Interviewer: A tryptophan on a helix of the target, a DUF1653 domain-containing protein, stands out in the site facing this 91-residue minibinder.

The target sequence is: MDDARIKAQKDAQGWASVMAGNVYRHFKGGLYVVQGVAVHSETAELLVIYTSKDDPRKMWARPLEMFVSSVDKKKYPRAKQKKRFEKVKAVRNE

The starting binder is: SKEEKKKIVDEFFEEVTEKVAEAEVDSEEERKLRERVLKKLKVLRELILKLVESGSLGEELEEDLKDILLMALSDEEDDFVRKVMGEDFFQ

The two are predicted to dock like this:
């Protein structure tokens, strides 16, 4: 395991410490809960791991840099949301 | 430049940290909340500086910093920080 992947583990832990458990709305719709941040074993890339709020068995991964990025307005000119993921208040159970 | 971006990051977090640290708190619960936010600000600053070093953050850095900070706060922490900084800060 090379040095880059080891250093990435610390960064992944830091990002998880501030994002895990929070609920986010994707700009195409849907609510997601961040479960953690993983290190891609081949590339050392940080991957945000999240699940669909309505079905926690649906697990997704996205590069950290993409998770925190803004919507590409050229590709999605009618998107209402500025960020690809926006934090929302946790919805109380009803 | 990367050095200019790092200065912007440092100044942003210094401003927020100072306001949060100086905020009056009326209960033990609020004091604990302030402490959690201060800890998150330290962690987040270090992580964002690494994003700057890697070239990952673009030209609208201050807006990105505000957005990422809000992404990192729990619901209670978000409410607290907005109260301390004022709603206009997060336009």

How do they meet?

Designer: All structures and outcomes here are computational predictions, not measurements. That tryptophan, target W15, lies against the binder's second and third helices. Binder M71 rests on target Y24, F67 and V68, while acidic binder residues face target K82, K83, K87 and K89. Each mutant is built on and compared with the current lead, initially the starting binder.

Interviewer: What comes of L to F at position 44, S to F at position 74 and D to N at position 75?

Designer: Predicted binding is far weaker. Binder F44 keeps target W15 and adds V18, and F74, in a loop, settles against target N22. However, neutral N75 in the fourth helix loses the salt bridge to target K87 and the hydrogen bond to A90's backbone. That may outweigh the added packing, though no edit is isolated.

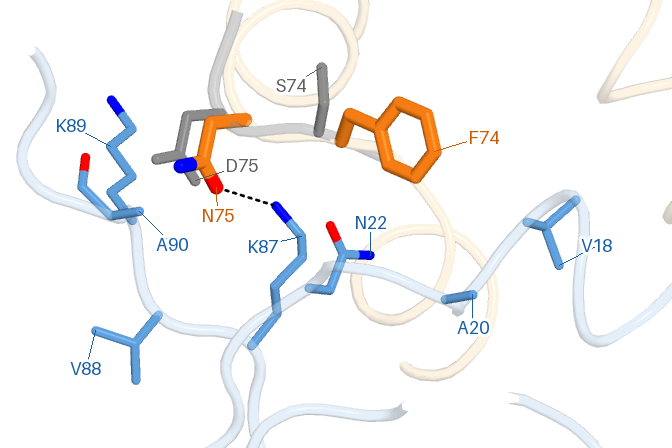
D to N at position 75 and S to F at position 74 near target N22, K87 and K89, with old side chains gray, new ones orange and target residues blue. Each close-up shows one of several predicted models, with close polar atoms joined by dashes; the text counts only contacts that most of the models share.

Interviewer: And M to D at position 71, in the third helix?

Designer: It is predicted to be very harmful. The methionine's packing on target Y24, F67 and V68 disappears, along with its backbone hydrogen bonds to N22 and Y24. The aspartate instead meets target K87, which loses its salt bridge with binder D75. A short, charged side chain probably suits this hydrophobic patch poorly.

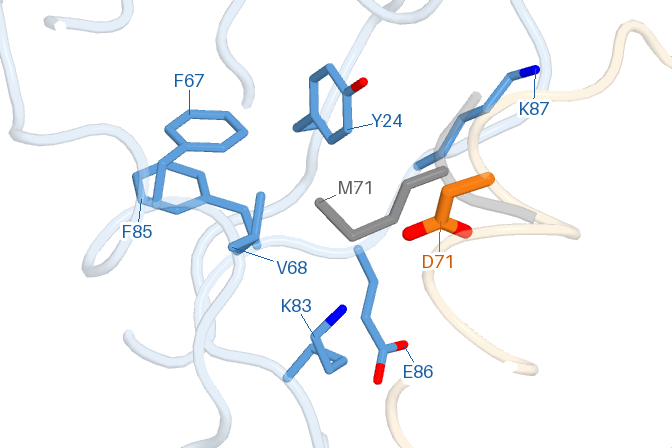
M to D at position 71, with target Y24, F67, V68 and K87.

Interviewer: How does S to D at position 74 fare?

Designer: It is predicted to be harmless, with no clear gain, so the current lead stays. Both serine and aspartate only graze target N22 and K87 from the loop, and the new charge forms no salt bridge.

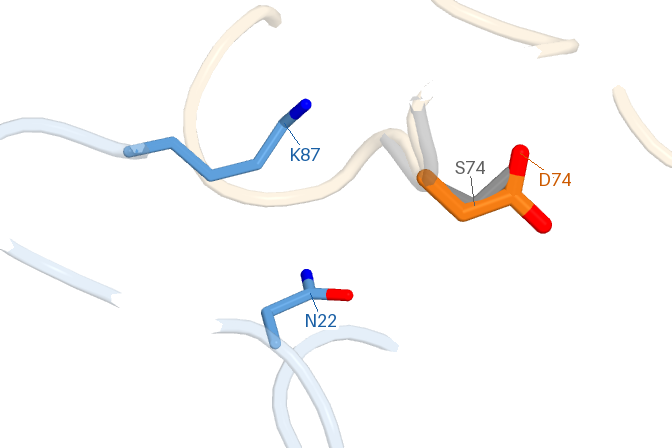
S to D at position 74, with target N22 and K87.

Interviewer: What about L to I at position 44, L to M at position 51 and S to E at position 74?

Designer: This mutant scores far below the current lead. In the binder's second helix, I44 loses target W15, while M51 keeps W15 but loses target L64. Binder E74 remains peripheral. Poorer hydrophobic packing is a plausible cause, despite a new salt bridge between binder D67 and target K83.

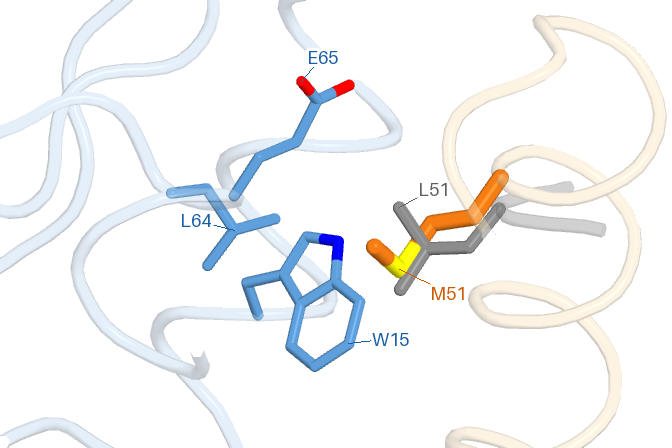
L to M at position 51, with target W15, L64 and E65.

Interviewer: Take E to K at position 18, K to E at position 50 and E to A at position 63. What happens?

Designer: Together they are predicted to boost binding, and this mutant becomes the current lead. Position 50, in the second helix, trades a salt bridge with target D11 for one with target K7, although D11's like charge stays close. Binder A63, in the third helix, gives up a bridge to target K82. Position 18, in the first helix, has no lasting contact either way. These contacts do not clearly explain the gain.

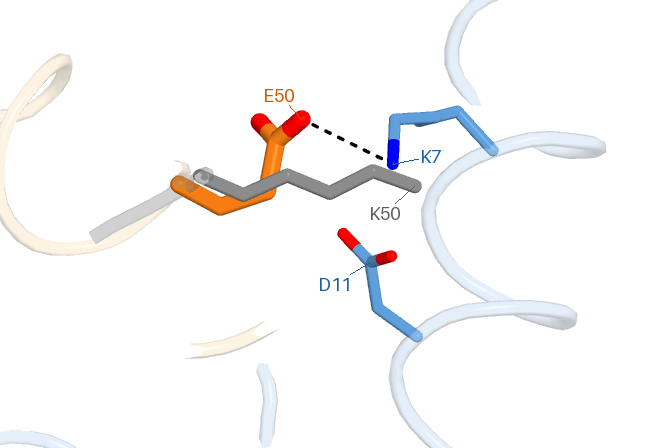
K to E at position 50, with target K7 and D11.

Interviewer: What does V to I at position 43 do?

Designer: Predicted binding is essentially unchanged, and the valine stays. Either side chain lies against target G14 from the second helix. Glycine has no side chain, which may leave room for the extra carbon.

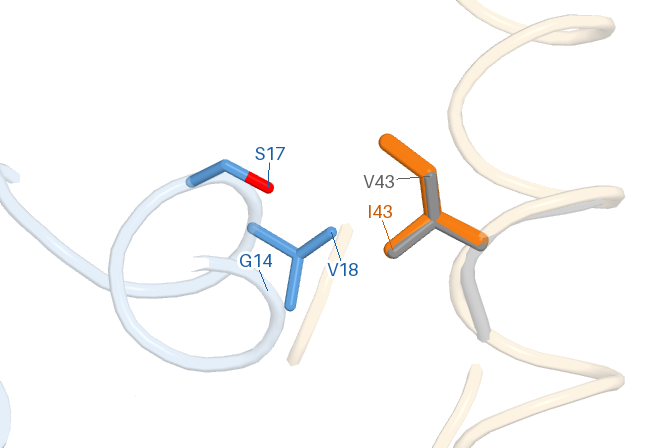
V to I at position 43, with target G14, S17 and V18.

Interviewer: And L to I at position 73, in the loop?

Designer: That is predicted to diminish binding sharply. The backbone hydrogen bond to target K87 survives, but elsewhere binder L44 loses target W15, binder D75 its backbone hydrogen bond to target K89, and binder D78 its bridge to K87. Isoleucine branches nearer the backbone and may shift the loop and its neighbouring helices.

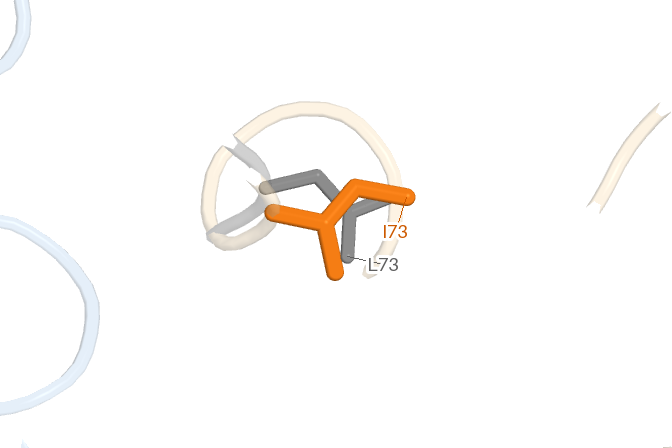
L to I at position 73, with no target residue near enough to draw.

Interviewer: How about L to D at position 70, in the third helix?

Designer: It scores far below the current lead. Both residues merely brush target K87, and binder D75 loses its backbone hydrogen bond to target K89. The contacts explain little here; perhaps leucine supports the binder's own fold, as aspartate is a poorer helix former.

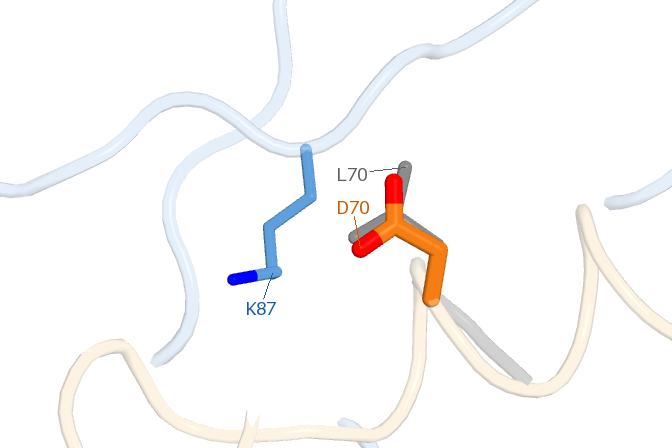
L to D at position 70, with target K87.

Interviewer: In the same helix, what follows from A to D at position 72?

Designer: Much weaker predicted binding. Aspartate still touches target V18, as alanine does, but binder K40, V43 and L47 lose their packing on target V18, G14 and D11, respectively. Binder L70 gains a backbone hydrogen bond to target K87, while binder R82 approaches the like charge of target K89. A carboxylate against valine may push the binder out of position.

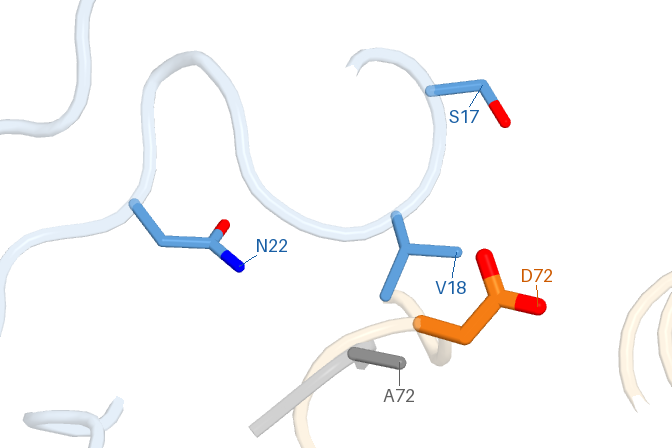
A to D at position 72, with target S17, V18 and N22.

Interviewer: And A to N at position 72?

Designer: This too is predicted to be very harmful. Contact with target V18 remains, but binder L44 slips from target W15 to V18, and binder D75 and D78 lose bonds to target K89 and K87, respectively. Since asparagine is neutral, size or polarity fits both results better than charge alone.

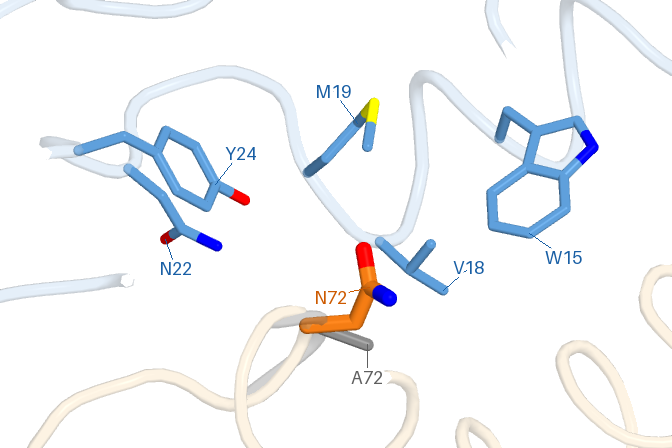
A to N at position 72, with target W15, V18 and N22.

Interviewer: Where does L to V at position 51 land?

Designer: It scores below the current lead. Leucine lies against target W15, whereas the shorter valine hardly reaches it. Binder S56 also loses target E65, although binder V43 gains target V18. Reach seems to matter at this end of the second helix.

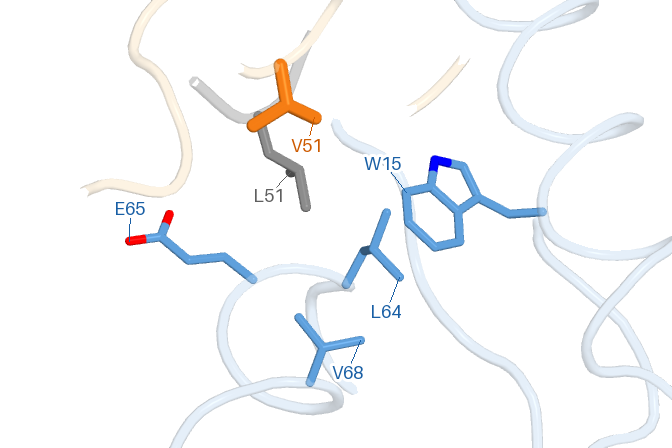
L to V at position 51, with target W15, L64 and E65.

Interviewer: What of S to H at position 56, L to E at position 70 and S to Y at position 74?

Designer: The combination is predicted to diminish binding greatly. In the binder's loops, H56 retains target E65 and Y74 gains packing on target N22. Binder E70, like leucine, only skims target K87. Meanwhile binder L44 loses target W15, and binder D75 its backbone hydrogen bond to target K89. An acid at 70 is again suspect, but the other edits may contribute.

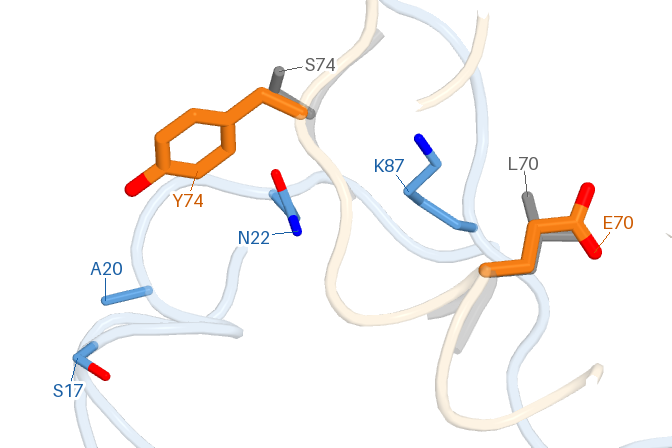
S to Y at position 74 and L to E at position 70, with target N22 and K87.

Interviewer: And I to L at position 68, A to P at position 72 and D to S at position 75?

Designer: Predicted binding is weaker. In the third helix, position 68 moves from target W15 to V68, while the proline adds target W15 and a backbone hydrogen bond to N22. The serine bonds to target V88's backbone but gives up K87, K89 and A90. Binder D67 also loses its bridge to target K82. The lost charge pairs may outweigh extra packing around target V18, though the edits cannot be separated.

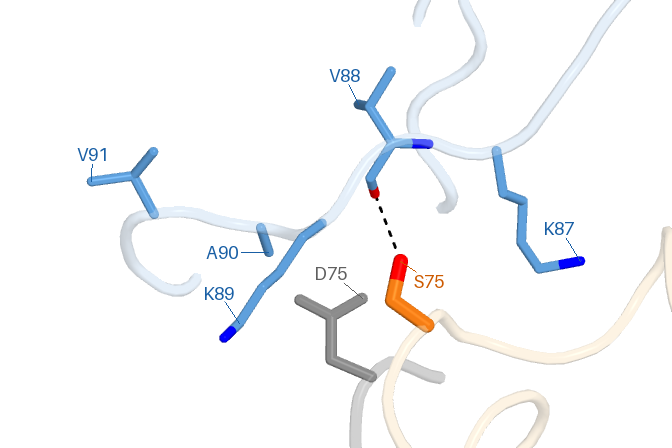
D to S at position 75, with target K87, V88, K89 and A90.

Interviewer: What does D to E at position 75 do alone?

Designer: It is predicted to be harmful. Aspartate bridges to target K87 and hydrogen bonds with K89 and A90; glutamate makes only glancing contact with the latter pair. Binder D78 also loses target K87, and binder L44 target W15. With charge unchanged, the position appears sensitive to length.

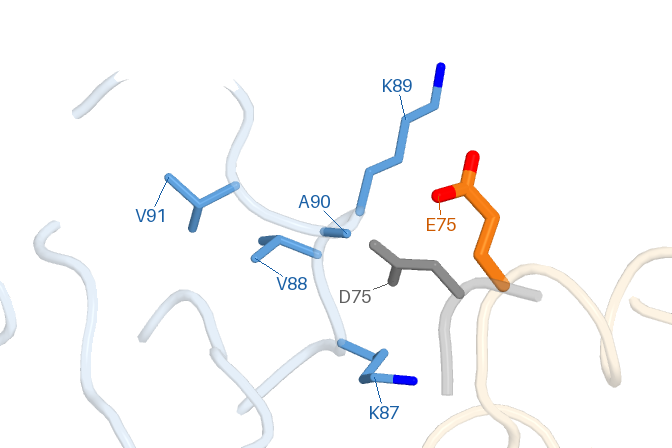
D to E at position 75, with target K87, K89 and A90.

Interviewer: And D to E at position 78, also in the fourth helix?

Designer: This edit is predicted to be helpful and joins the current lead. Glutamate keeps the salt bridge to target K87 and adds packing against K89, probably through its longer reach. Binder L73 gains a backbone hydrogen bond to target N22, while binder D75 loses its own to K89. The same substitution thus has opposite effects a helical turn apart.

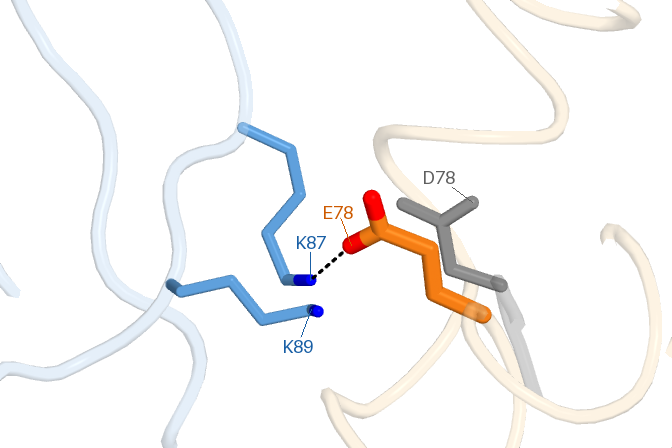
D to E at position 78, with target K87 and K89.

Interviewer: How do L to A at position 47, E to N at position 50 and A to M at position 63 fare?

Designer: That mutant scores below the current lead. In the second helix, leucine spans target D11, G14 and W15, but alanine retains only W15. Binder N50 swaps the bridge to target K7 for a hydrogen bond and packing with D11, and position 63 loses its faint contact with target K82. Reduced coverage of the target helix or the missing bridge could be responsible.

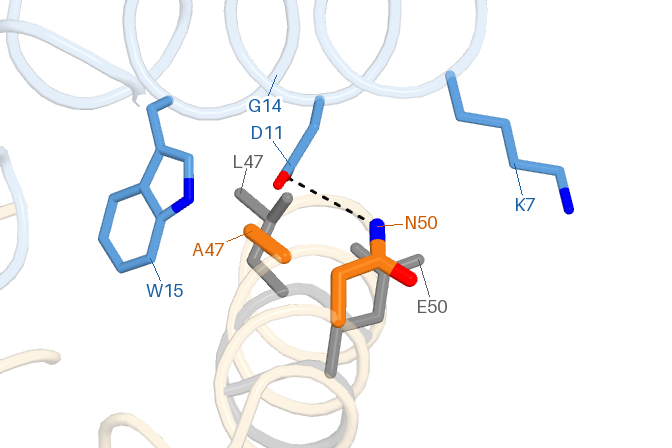
L to A at position 47 and E to N at position 50, with target K7, D11, G14 and W15.

Interviewer: What about E to L at position 50, E to D at position 60 and M to R at position 71?

Designer: Predicted binding is far weaker, and the binder cannot be placed reliably, so its new contacts are unknown. In the current lead, binder E50 pairs with target K7, loop residue E60 grazes target S70, and binder M71 covers the hydrophobic patch. Putting charged arginine there is a possible cause.

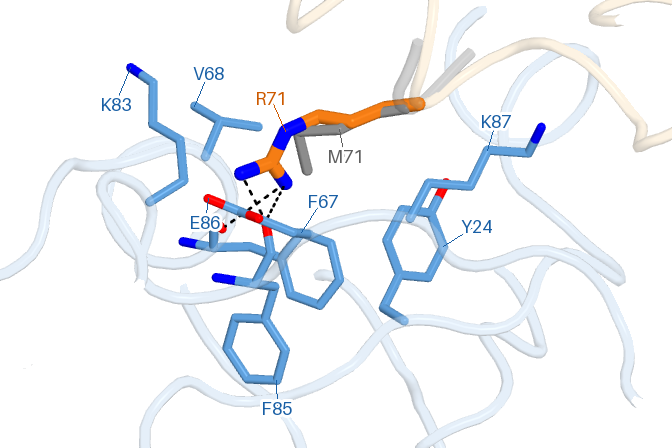
M to R at position 71, with target Y24, F67 and V68.

Interviewer: And K to G at position 40, E to N at position 60 and M to Y at position 71?

Designer: These are predicted to be very harmful together. Binder G40, in the second helix, loses target V18, binder N60 drifts from target S70, and binder E78 stops packing against target K89. Yet tyrosine keeps methionine's contacts and adds target K83 and F85, so more contact need not mean a better prediction. Glycine may loosen the helix, or the ring may fit awkwardly.

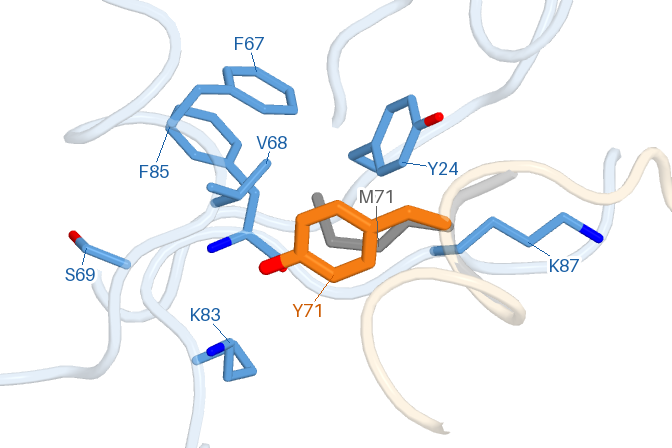
M to Y at position 71, with target Y24, F67, V68, K83 and F85.

Interviewer: Which design is best overall?

Designer: The one carrying E to K at position 18, K to E at position 50, E to A at position 63 and D to E at position 78. Its predicted binding is far stronger than the starting binder's, and its interface is modelled with confidence.

Its sequence is: SKEEKKKIVDEFFEEVTKKVAEAEVDSEEERKLRERVLKKLKVLRELILELVESGSLGEELEADLKDILLMALSDEEEDFVRKVMGEDFFQ

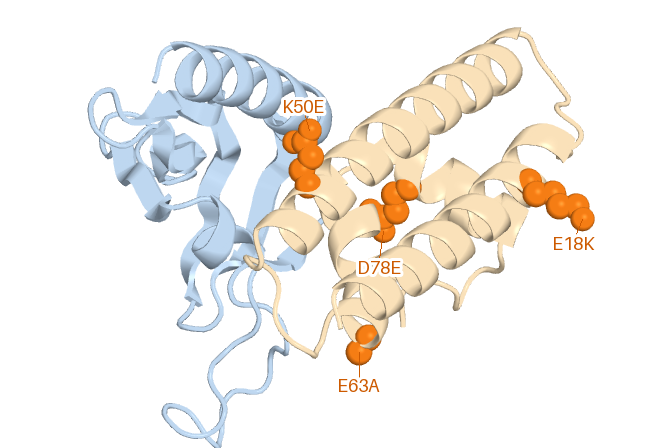
The final complex, with the target pale blue, the binder pale orange and side chains that differ from the start as orange spheres.

Interviewer: What does this target want from a binder?

Designer: The predictions favor a closely fitted hydrophobic core with acids around it. Binder leucines 44, 47 and 51 cover target W15, a small alanine at 72 sits against target V18, and methionine at 71 lies on target Y24, F67 and V68. The backbone at binder positions 71 and 73 hydrogen bonds to the target's strands.

Facing target K87 and K89, they favor short aspartate at binder position 75 and longer glutamate at 78, alongside D79. Binder D64 and D67 pair with target K83 and K82. Glutamate at 50 reaches target K7, though its support comes only from combined edits.

Binder position 43 tolerates isoleucine and 74 tolerates aspartate. The predictions argue against charge at 71, larger polar residues at 72, acids at 70, isoleucine at 73, valine at 51 and replacing the aspartate at 75.